Reshaping a helical minibinder against a DUF1330 protein

The surface this binder covers, on a DUF1330 domain-containing protein from Actinomycetota, is made of helices and neighboring loops. It has a hydrophobic middle of leucine, valine and proline, rimmed by polar and charged side chains. The 94-residue minibinder lies against it with two helices. Every structure here is a model, and each effect on binding comes from computation, not experiment.

Target sequence: MTAYVISDVVGLDPELIAQYRTLARASIQRYDGQYLTNVGNTIDHVEGDWQPANIVLLSFPSMKRAREWYTSQEYAPALVVRRTALRRSLIFVAGADES

Starting binder: HLMEKIEEVLEDVARLLRQLKNTGSDPEFIKELMQVVKRLYRYFLRKSRDEREKEEIKRRFKEIYRDLEEAYFKIKEEEEEEEEEEEEEEEEEE

A model of the two together, with the target as the first chain:
């Protein structure tokens, strides 16, 4: 069952964001993740009070794999810099079992 | 508050170092942490407006960086000792 990682991101420092992205991208690839959308892509605010400026959307082969990625040594250095580089909300969402 | 963010970063690094001691470690992981620490050090030093605060930042980051270096070199020493033991065993078998 595909899993999705959704993040509402606000950048705080350009140099630290660049470092975070390099480290995060490598870790995501290591765990078979993919970027489905990222910071800078168009967002239409159609309705509601939620007005995100940036959305990151990842897919992983499973919820298990996404959890393994998040707690991995490969992602840990990115998490250390993330606290200072950006603010975010981050959730994991199980995909529908449909075909 | 800058010092609160610094405390969070240093605690994250300390926790990761403790995990490494318990599970064995990849020296590449430690080198990545060292680069992260260097960049965060420059960031926090730039953001500080107080000379006493800057001195505390320097002290805290030098300490954690030394801990990372020590961990890195300890792993390298262990790798060298294992290689020497393997070479000695091969000579005895010959």
């Amino acid at each position: 069952m595909t899993a999705y990682v959704i993040s509402d991101v606000v950048g705080l420092d350009p140099e630290l964001i660049a470092q975070y992205r390099t480290l995060a991208r490598a870790s995501i690839q290591r765990y078979d993740g993919q970027y489905l959308t990222n910071v800078g892509n168009t967002i239409d605010h159609v309705e509601g009070d939620w007005q995100p400026a940036n959305i990151v959307l990842l897919s992983f082969p499973s919820m298990k794999r996404a959890r393994e990625w998040y707690t991995s040594q490969e992602y840990a250095p990115a998490l250390v810099v993330r606290r200072t580089a950006l603010r975010r909300s981050l959730i994991f969402v199980a995909g529908a079992d449909e075909s | 508050h800058l010092m609160e963010k610094i405390e969070e970063v240093l605690e994250d690094v300390a926790r990761l170092l403790r995990q490494l001691k318990n599970t064995g470690s990849d020296p590449e992981f430690i080198k990545e942490l060292m680069q992260v620490v260097k960049r965060l050090y420059r960031y926090f030093l730039r953001k500080s407006r107080d000379e006493r605060e800057k001195e505390e930042i320097k002290r805290r980051f030098k300490e954690i960086y030394r801990d990372l270096e020590e961990a890195y070199f300890k792993i390298k020493e262990e790798e060298e000792e294992e290689e020497e033991e393997e070479e000695e065993e091969e000579e005895e078998e010959e």

Each mutant is built on the running best, initially the starting binder, and compared with it. Substitutions are always in the binder.

Once L40K+F44Y is made, the predicted interaction is badly undermined, and the binder cannot be placed reliably. In the starting design, its second helix sets Leu40 against the target's Leu16, Val81 and Thr84, and Phe44 against Thr84. Burying a charged lysine there is probably costly, though the tyrosine may share the blame.

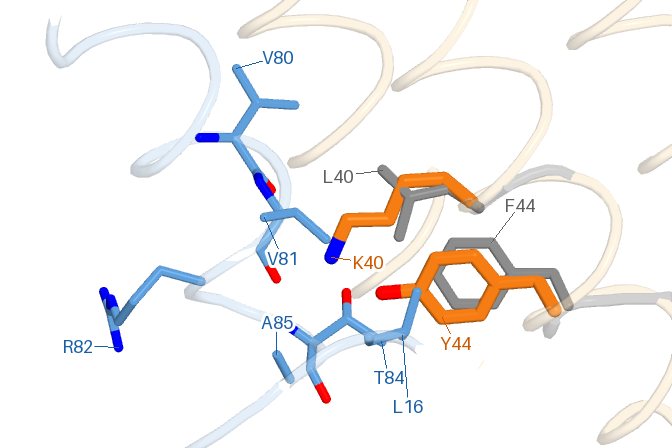
L40K+F44Y overlaid on the earlier pose near target Leu16, Val81 and Thr84, with old side chains gray, new ones orange and target residues blue. Dashes in these pictures mark polar contacts in a single prediction; the description keeps to bonds found in a majority of the models.

With G24P+L40I, the binder is predicted to hold the target about as firmly. Pro24, in a binder loop, only grazes target Gln73, as glycine did. Ile40 trades target Leu16 and Thr84 for Val80 while keeping Val81, so a different aliphatic shape seems acceptable.

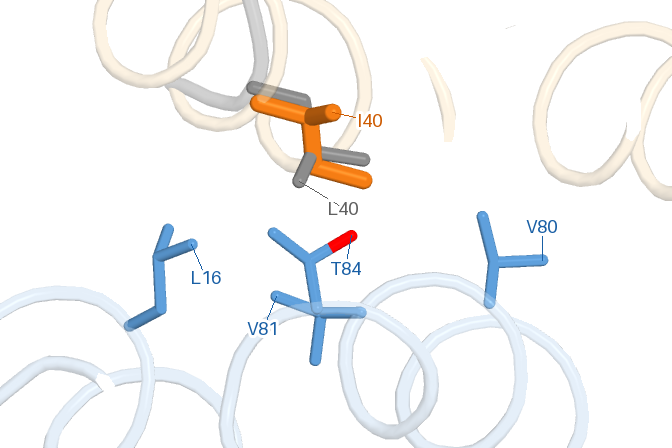
L40I beside target Leu16, Val80, Val81 and Thr84.

The modelled interface after L33F+F44T is far less stable. Phe33 reaches target Val80 as well as Pro77, but Thr44 lets go of target Thr84, and binder Val36 and Leu40 lose some packing. The larger ring may disturb how the helix sits, or the binder may miss Phe44.

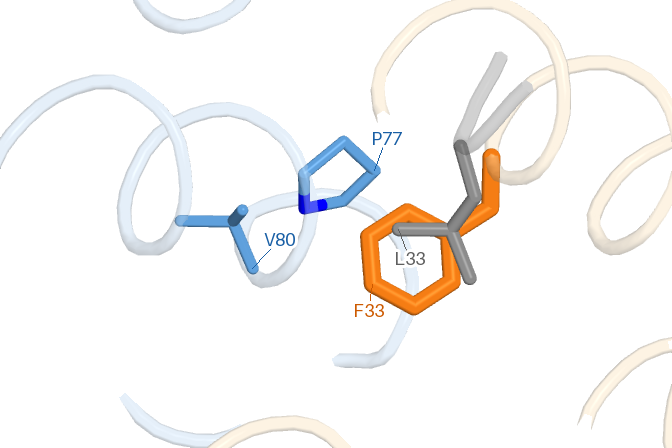
L33F beside target Pro77 and Val80.

With L16F+L40M, the predicted association seems to hold. On the binder's first helix, Phe16 extends from target Ala76 to Leu79 and Val80, while Met40 keeps leucine's partners. The added hydrophobic contact brings no net gain.

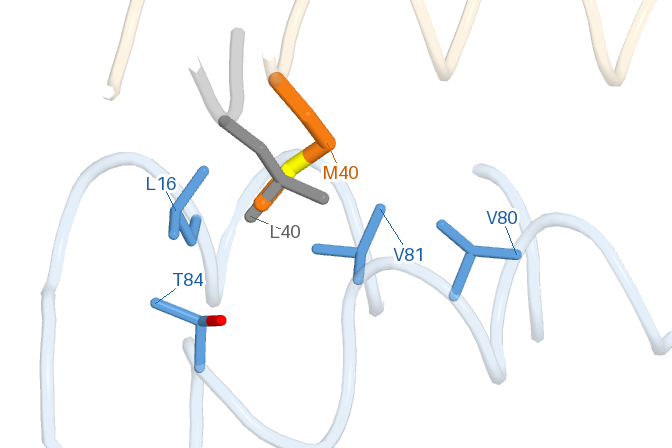
L40M beside target Leu16, Val80, Val81 and Thr84.

Once E8Y+V9G is made, the computed interaction is weakened. Tyr8 leans on target Arg83, which glutamate only brushed, and Gly9 loses valine's faint touch on target Thr84. Glycine tends to destabilize helices, which may outweigh the new contact.

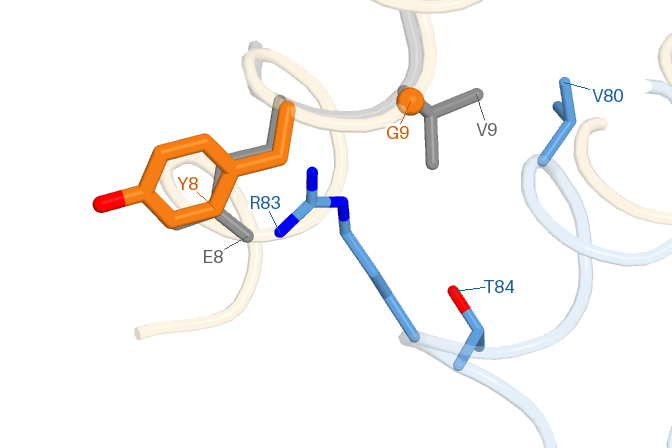
E8Y+V9G near target Val80, Arg83 and Thr84.

With Q35E+V36F, the binder is expected to hold the target much less firmly, and no dependable bound arrangement emerges. Binder Gln35 was only just in reach of target Gln19, whereas Val36 nestled against target Pro77 and Val80. A phenyl ring may not fit that space.

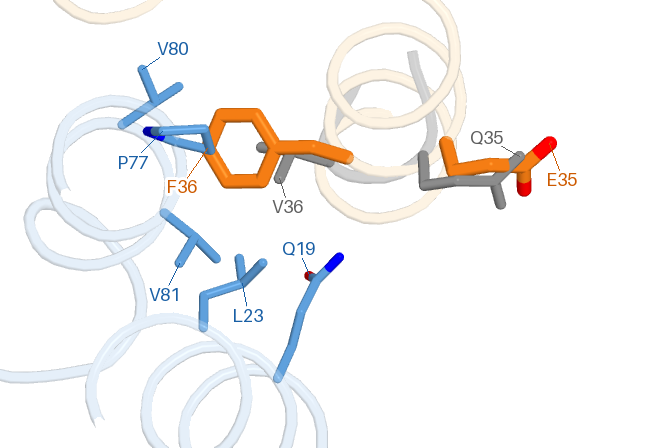
Q35E+V36F overlaid on the earlier pose near target Gln19, Pro77, Val80 and Val81.

The modelled interface after K5E+R39N is more stable, and this mutant becomes the running best. Neither lysine nor glutamate at binder position 5 makes a lasting contact. Arg39 lay across target Leu16 and Gln19; the shorter Asn39 hydrogen-bonds to Gln19, and binder Val36 now also meets Gln19 and Val81. Closer seating is a plausible explanation, although neither substitution is tested alone.

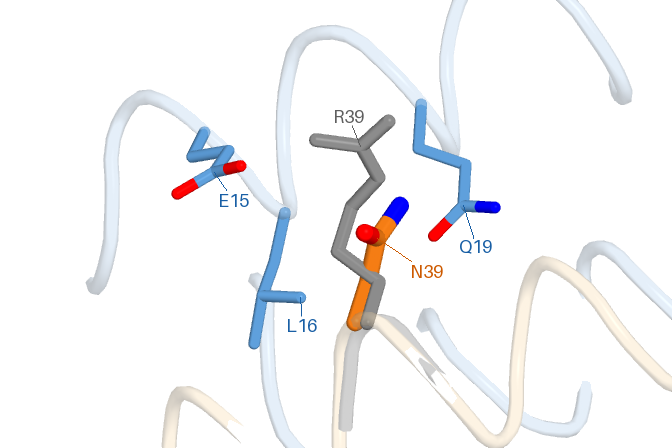
R39N beside target Glu15, Leu16 and Gln19.

With E8D+R42K, the computed association seems unchanged. Asp8 still touches target Arg83 but lacks the salt bridge that Glu8 makes in the running best, suggesting that this bridge is dispensable. Binder position 42 stays clear of the target either way.

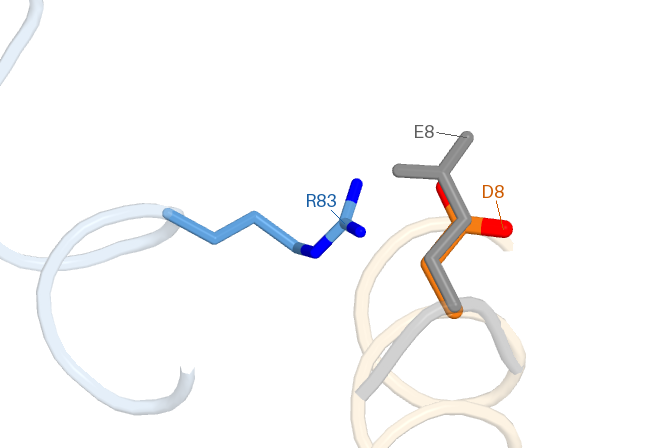
E8D beside target Arg83.

Once N39T+Y43R is made, the predicted interaction is severely undermined. Thr39 keeps the hydrogen bond to target Gln19. Arg43 retains tyrosine's partners, target Asp13, Leu16 and Thr84, and adds a salt bridge to Asp13. Binder Val36 slips off Gln19, but the contacts hardly explain so large a drop.

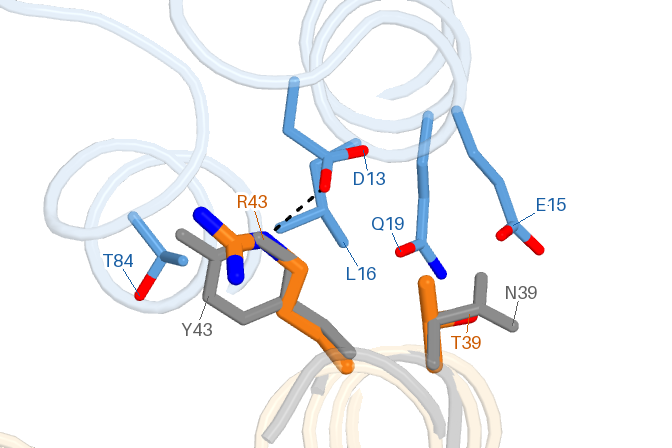
N39T+Y43R near target Asp13, Leu16, Gln19 and Thr84.

With F44L+R46Y, the binder is predicted to grip far less firmly. Tyr46 cannot replace arginine's salt bridge to target Asp13, and Leu44 loses what is by now a marginal contact with target Thr84. The target's acidic edge probably favors a positive partner, though losing Phe44 may matter too.

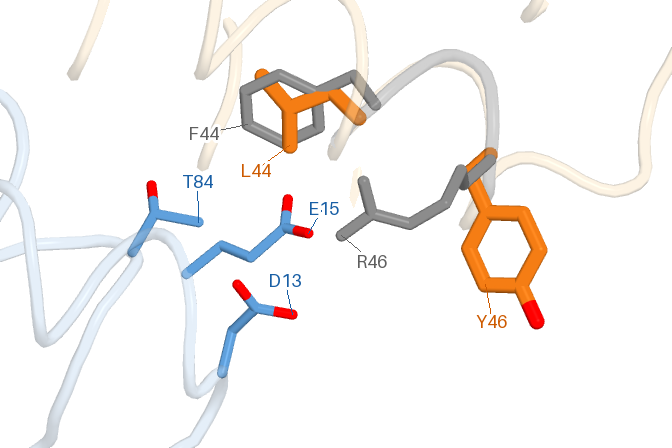
F44L+R46Y near target Asp13, Glu15 and Thr84.

The computed interface after D12H+V36L is much less stable. His12 gives up aspartate's salt bridge to target Arg83 and rests on Leu79 and Val80. Leu36 keeps valine's partners and adds target Leu23, while binder Glu32 comes off target Pro77. Lost charge pairing and crowding are both plausible causes.

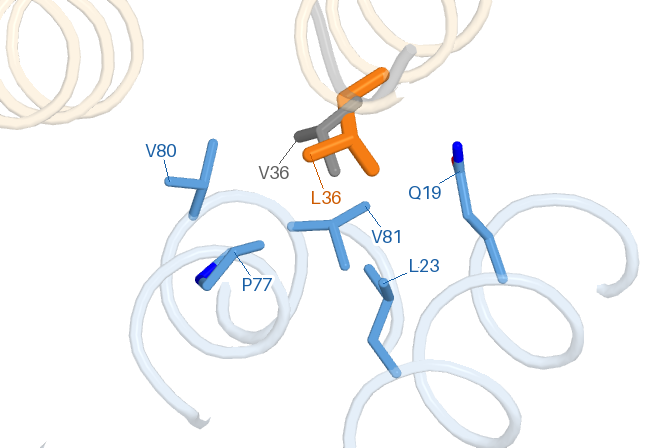
V36L among target Gln19, Leu23, Pro77, Val80 and Val81.

With L40Y+Y43W, the predicted association seems to deteriorate. Tyr40 leaves target Leu16 and hydrogen-bonds to Thr84 and the backbone of Val80 and Val81, while Trp43 adds a hydrogen bond to target Asp13. But binder Val36 loses target Gln19 and Pro77, as though the bigger rings prop the helix away.

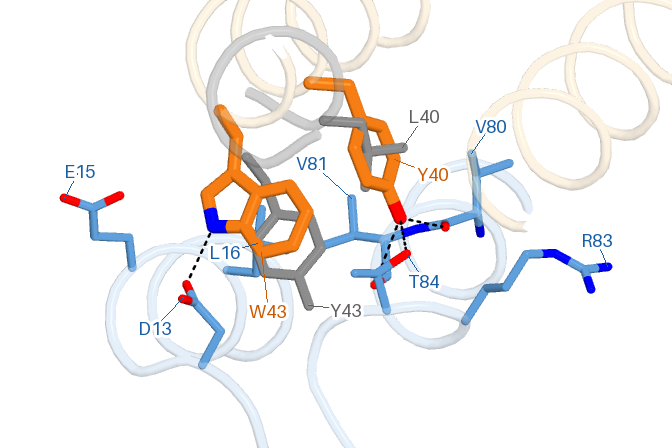
L40Y+Y43W near target Asp13, Leu16, Val80, Val81 and Thr84.

Once V36H+N39Y is made, the modelled interaction is drastically undermined, leaving the binder's position uncertain. Rings replace both the valine that fitted the target's hydrophobic middle and the asparagine bonded to target Gln19. There may be too little room for them.

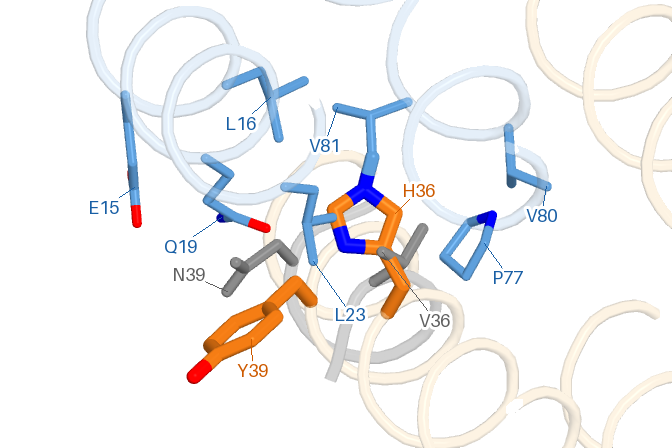
V36H+N39Y overlaid on the earlier pose near target Gln19, Pro77, Val80 and Val81.

With D12N+Y43R, the binder is expected to hold on much less firmly. Neutral Asn12 loses the bridge to target Arg83. Arg43 again pairs with target Asp13, this time leaving Thr84. Both Arg43 mutants fare poorly, hinting that a salt bridge is no substitute for tyrosine's ring.

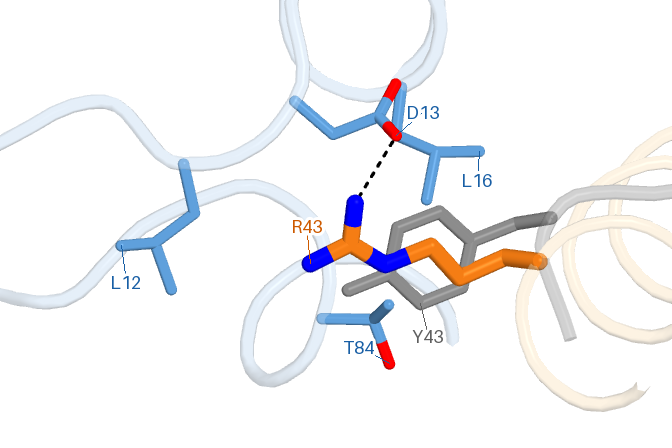
Y43R beside target Asp13, Leu16 and Thr84.

The predicted interface after V36A+F44K is far less stable. Ala36 only skims target Gln19, Pro77 and Val81 and no longer reaches Val80, while Lys44 stays as marginal as phenylalanine. Alanine probably underfills a site that larger residues seem to crowd.

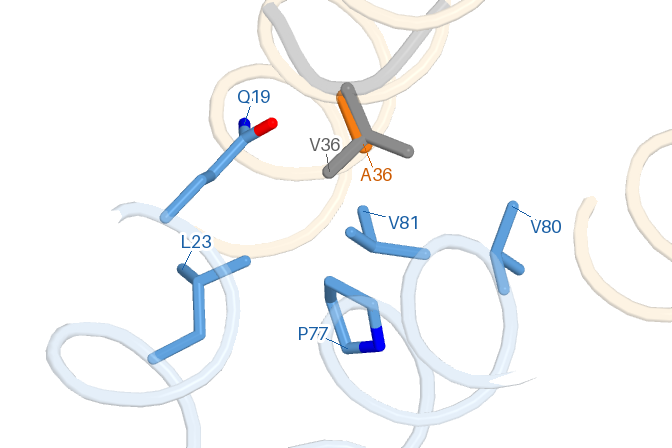
V36A among target Gln19, Pro77, Val80 and Val81.

With D26Y+F29Y, the modelled association seems to hold. Tyr26, in the binder's loop, loses aspartate's slight touch on target Gln73. Tyr29 stays on Gln73 and exchanges target Pro77 for a hydrogen bond to Glu74, apparently an even trade.

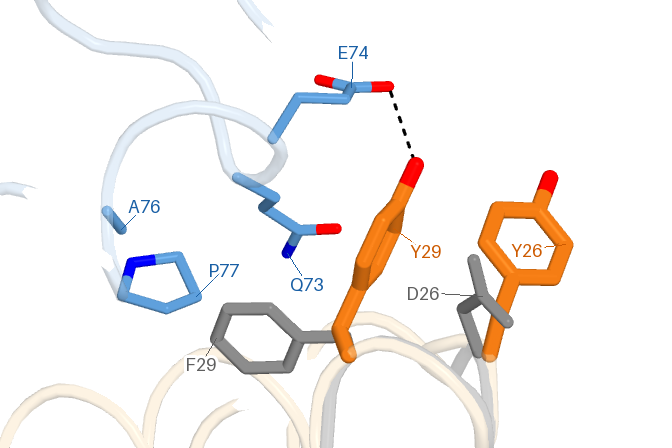
D26Y+F29Y near target Gln73, Glu74 and Pro77.

Once E32R+F44I is made, the computed interaction is greatly weakened. Arg32 lies against target Leu23 and Pro77 just as glutamate did, and Ile44 drifts out of reach of target Thr84. These small changes explain little. Every mutant replacing Phe44 falls sharply, so its ring might support the binder's own fold, but each carries another substitution.

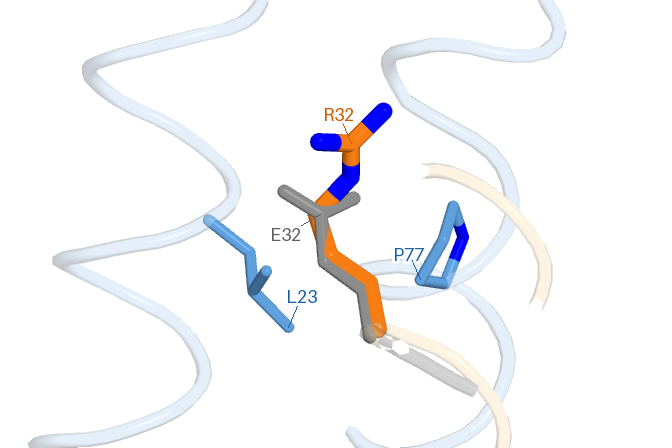
E32R beside target Leu23 and Pro77.

With E5Y+F29V, the binder is predicted to hold the target more firmly, and this mutant is carried forward. Where Glu5 made no lasting contact, Tyr5 lies against target Arg83 and Thr84, hydrogen-bonding to their backbone and to the Thr84 side chain. Val29 keeps phenylalanine's contacts with target Gln73 and Pro77, and the binder's Val9, Leu16 and Leu20 gain packing. Tyr5 may anchor the first helix while the smaller valine lets it settle, but their shares cannot be separated.

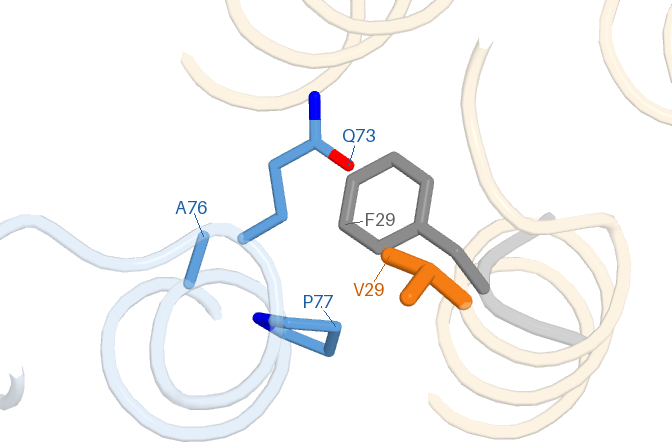
F29V beside target Gln73, Ala76 and Pro77.

This is the best design overall. It differs from the start by K5Y+F29V+R39N, and its predicted binding is far better, with a confidently modelled interface.

Final binder: HLMEYIEEVLEDVARLLRQLKNTGSDPEVIKELMQVVKNLYRYFLRKSRDEREKEEIKRRFKEIYRDLEEAYFKIKEEEEEEEEEEEEEEEEEE

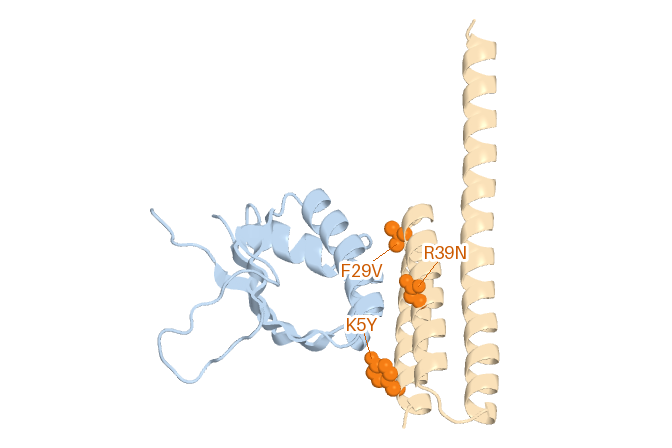
The final complex, with the target pale blue, the binder pale orange and side chains that differ from the start as orange spheres.

For the target's hydrophobic middle, the predictions favor snug, moderately sized side chains. Valine suits binder position 36, against target Pro77, Val80 and Val81. Position 40 takes leucine, isoleucine or methionine, and Tyr43 covers target Leu16 and Thr84. Position 29 is more forgiving, accepting valine or an aromatic ring.

Around the rim, they favor matched polar partners: binder Asp12 for target Arg83, binder Arg46 for target Asp13 and Glu15, binder Asn39 for target Gln19, and binder Tyr5 for target Arg83 and Thr84.

The changes to avoid, inferred throughout from paired substitutions, are resizing Val36, putting a charge or ring at position 40, swapping Tyr43 for arginine, removing the charge of Asp12 or Arg46, and placing glycine in the first helix. Phe44 is also worth keeping, despite its slight contact. In these models, extra hydrogen bonds and salt bridges do not reliably help, and a close overall fit appears to matter more.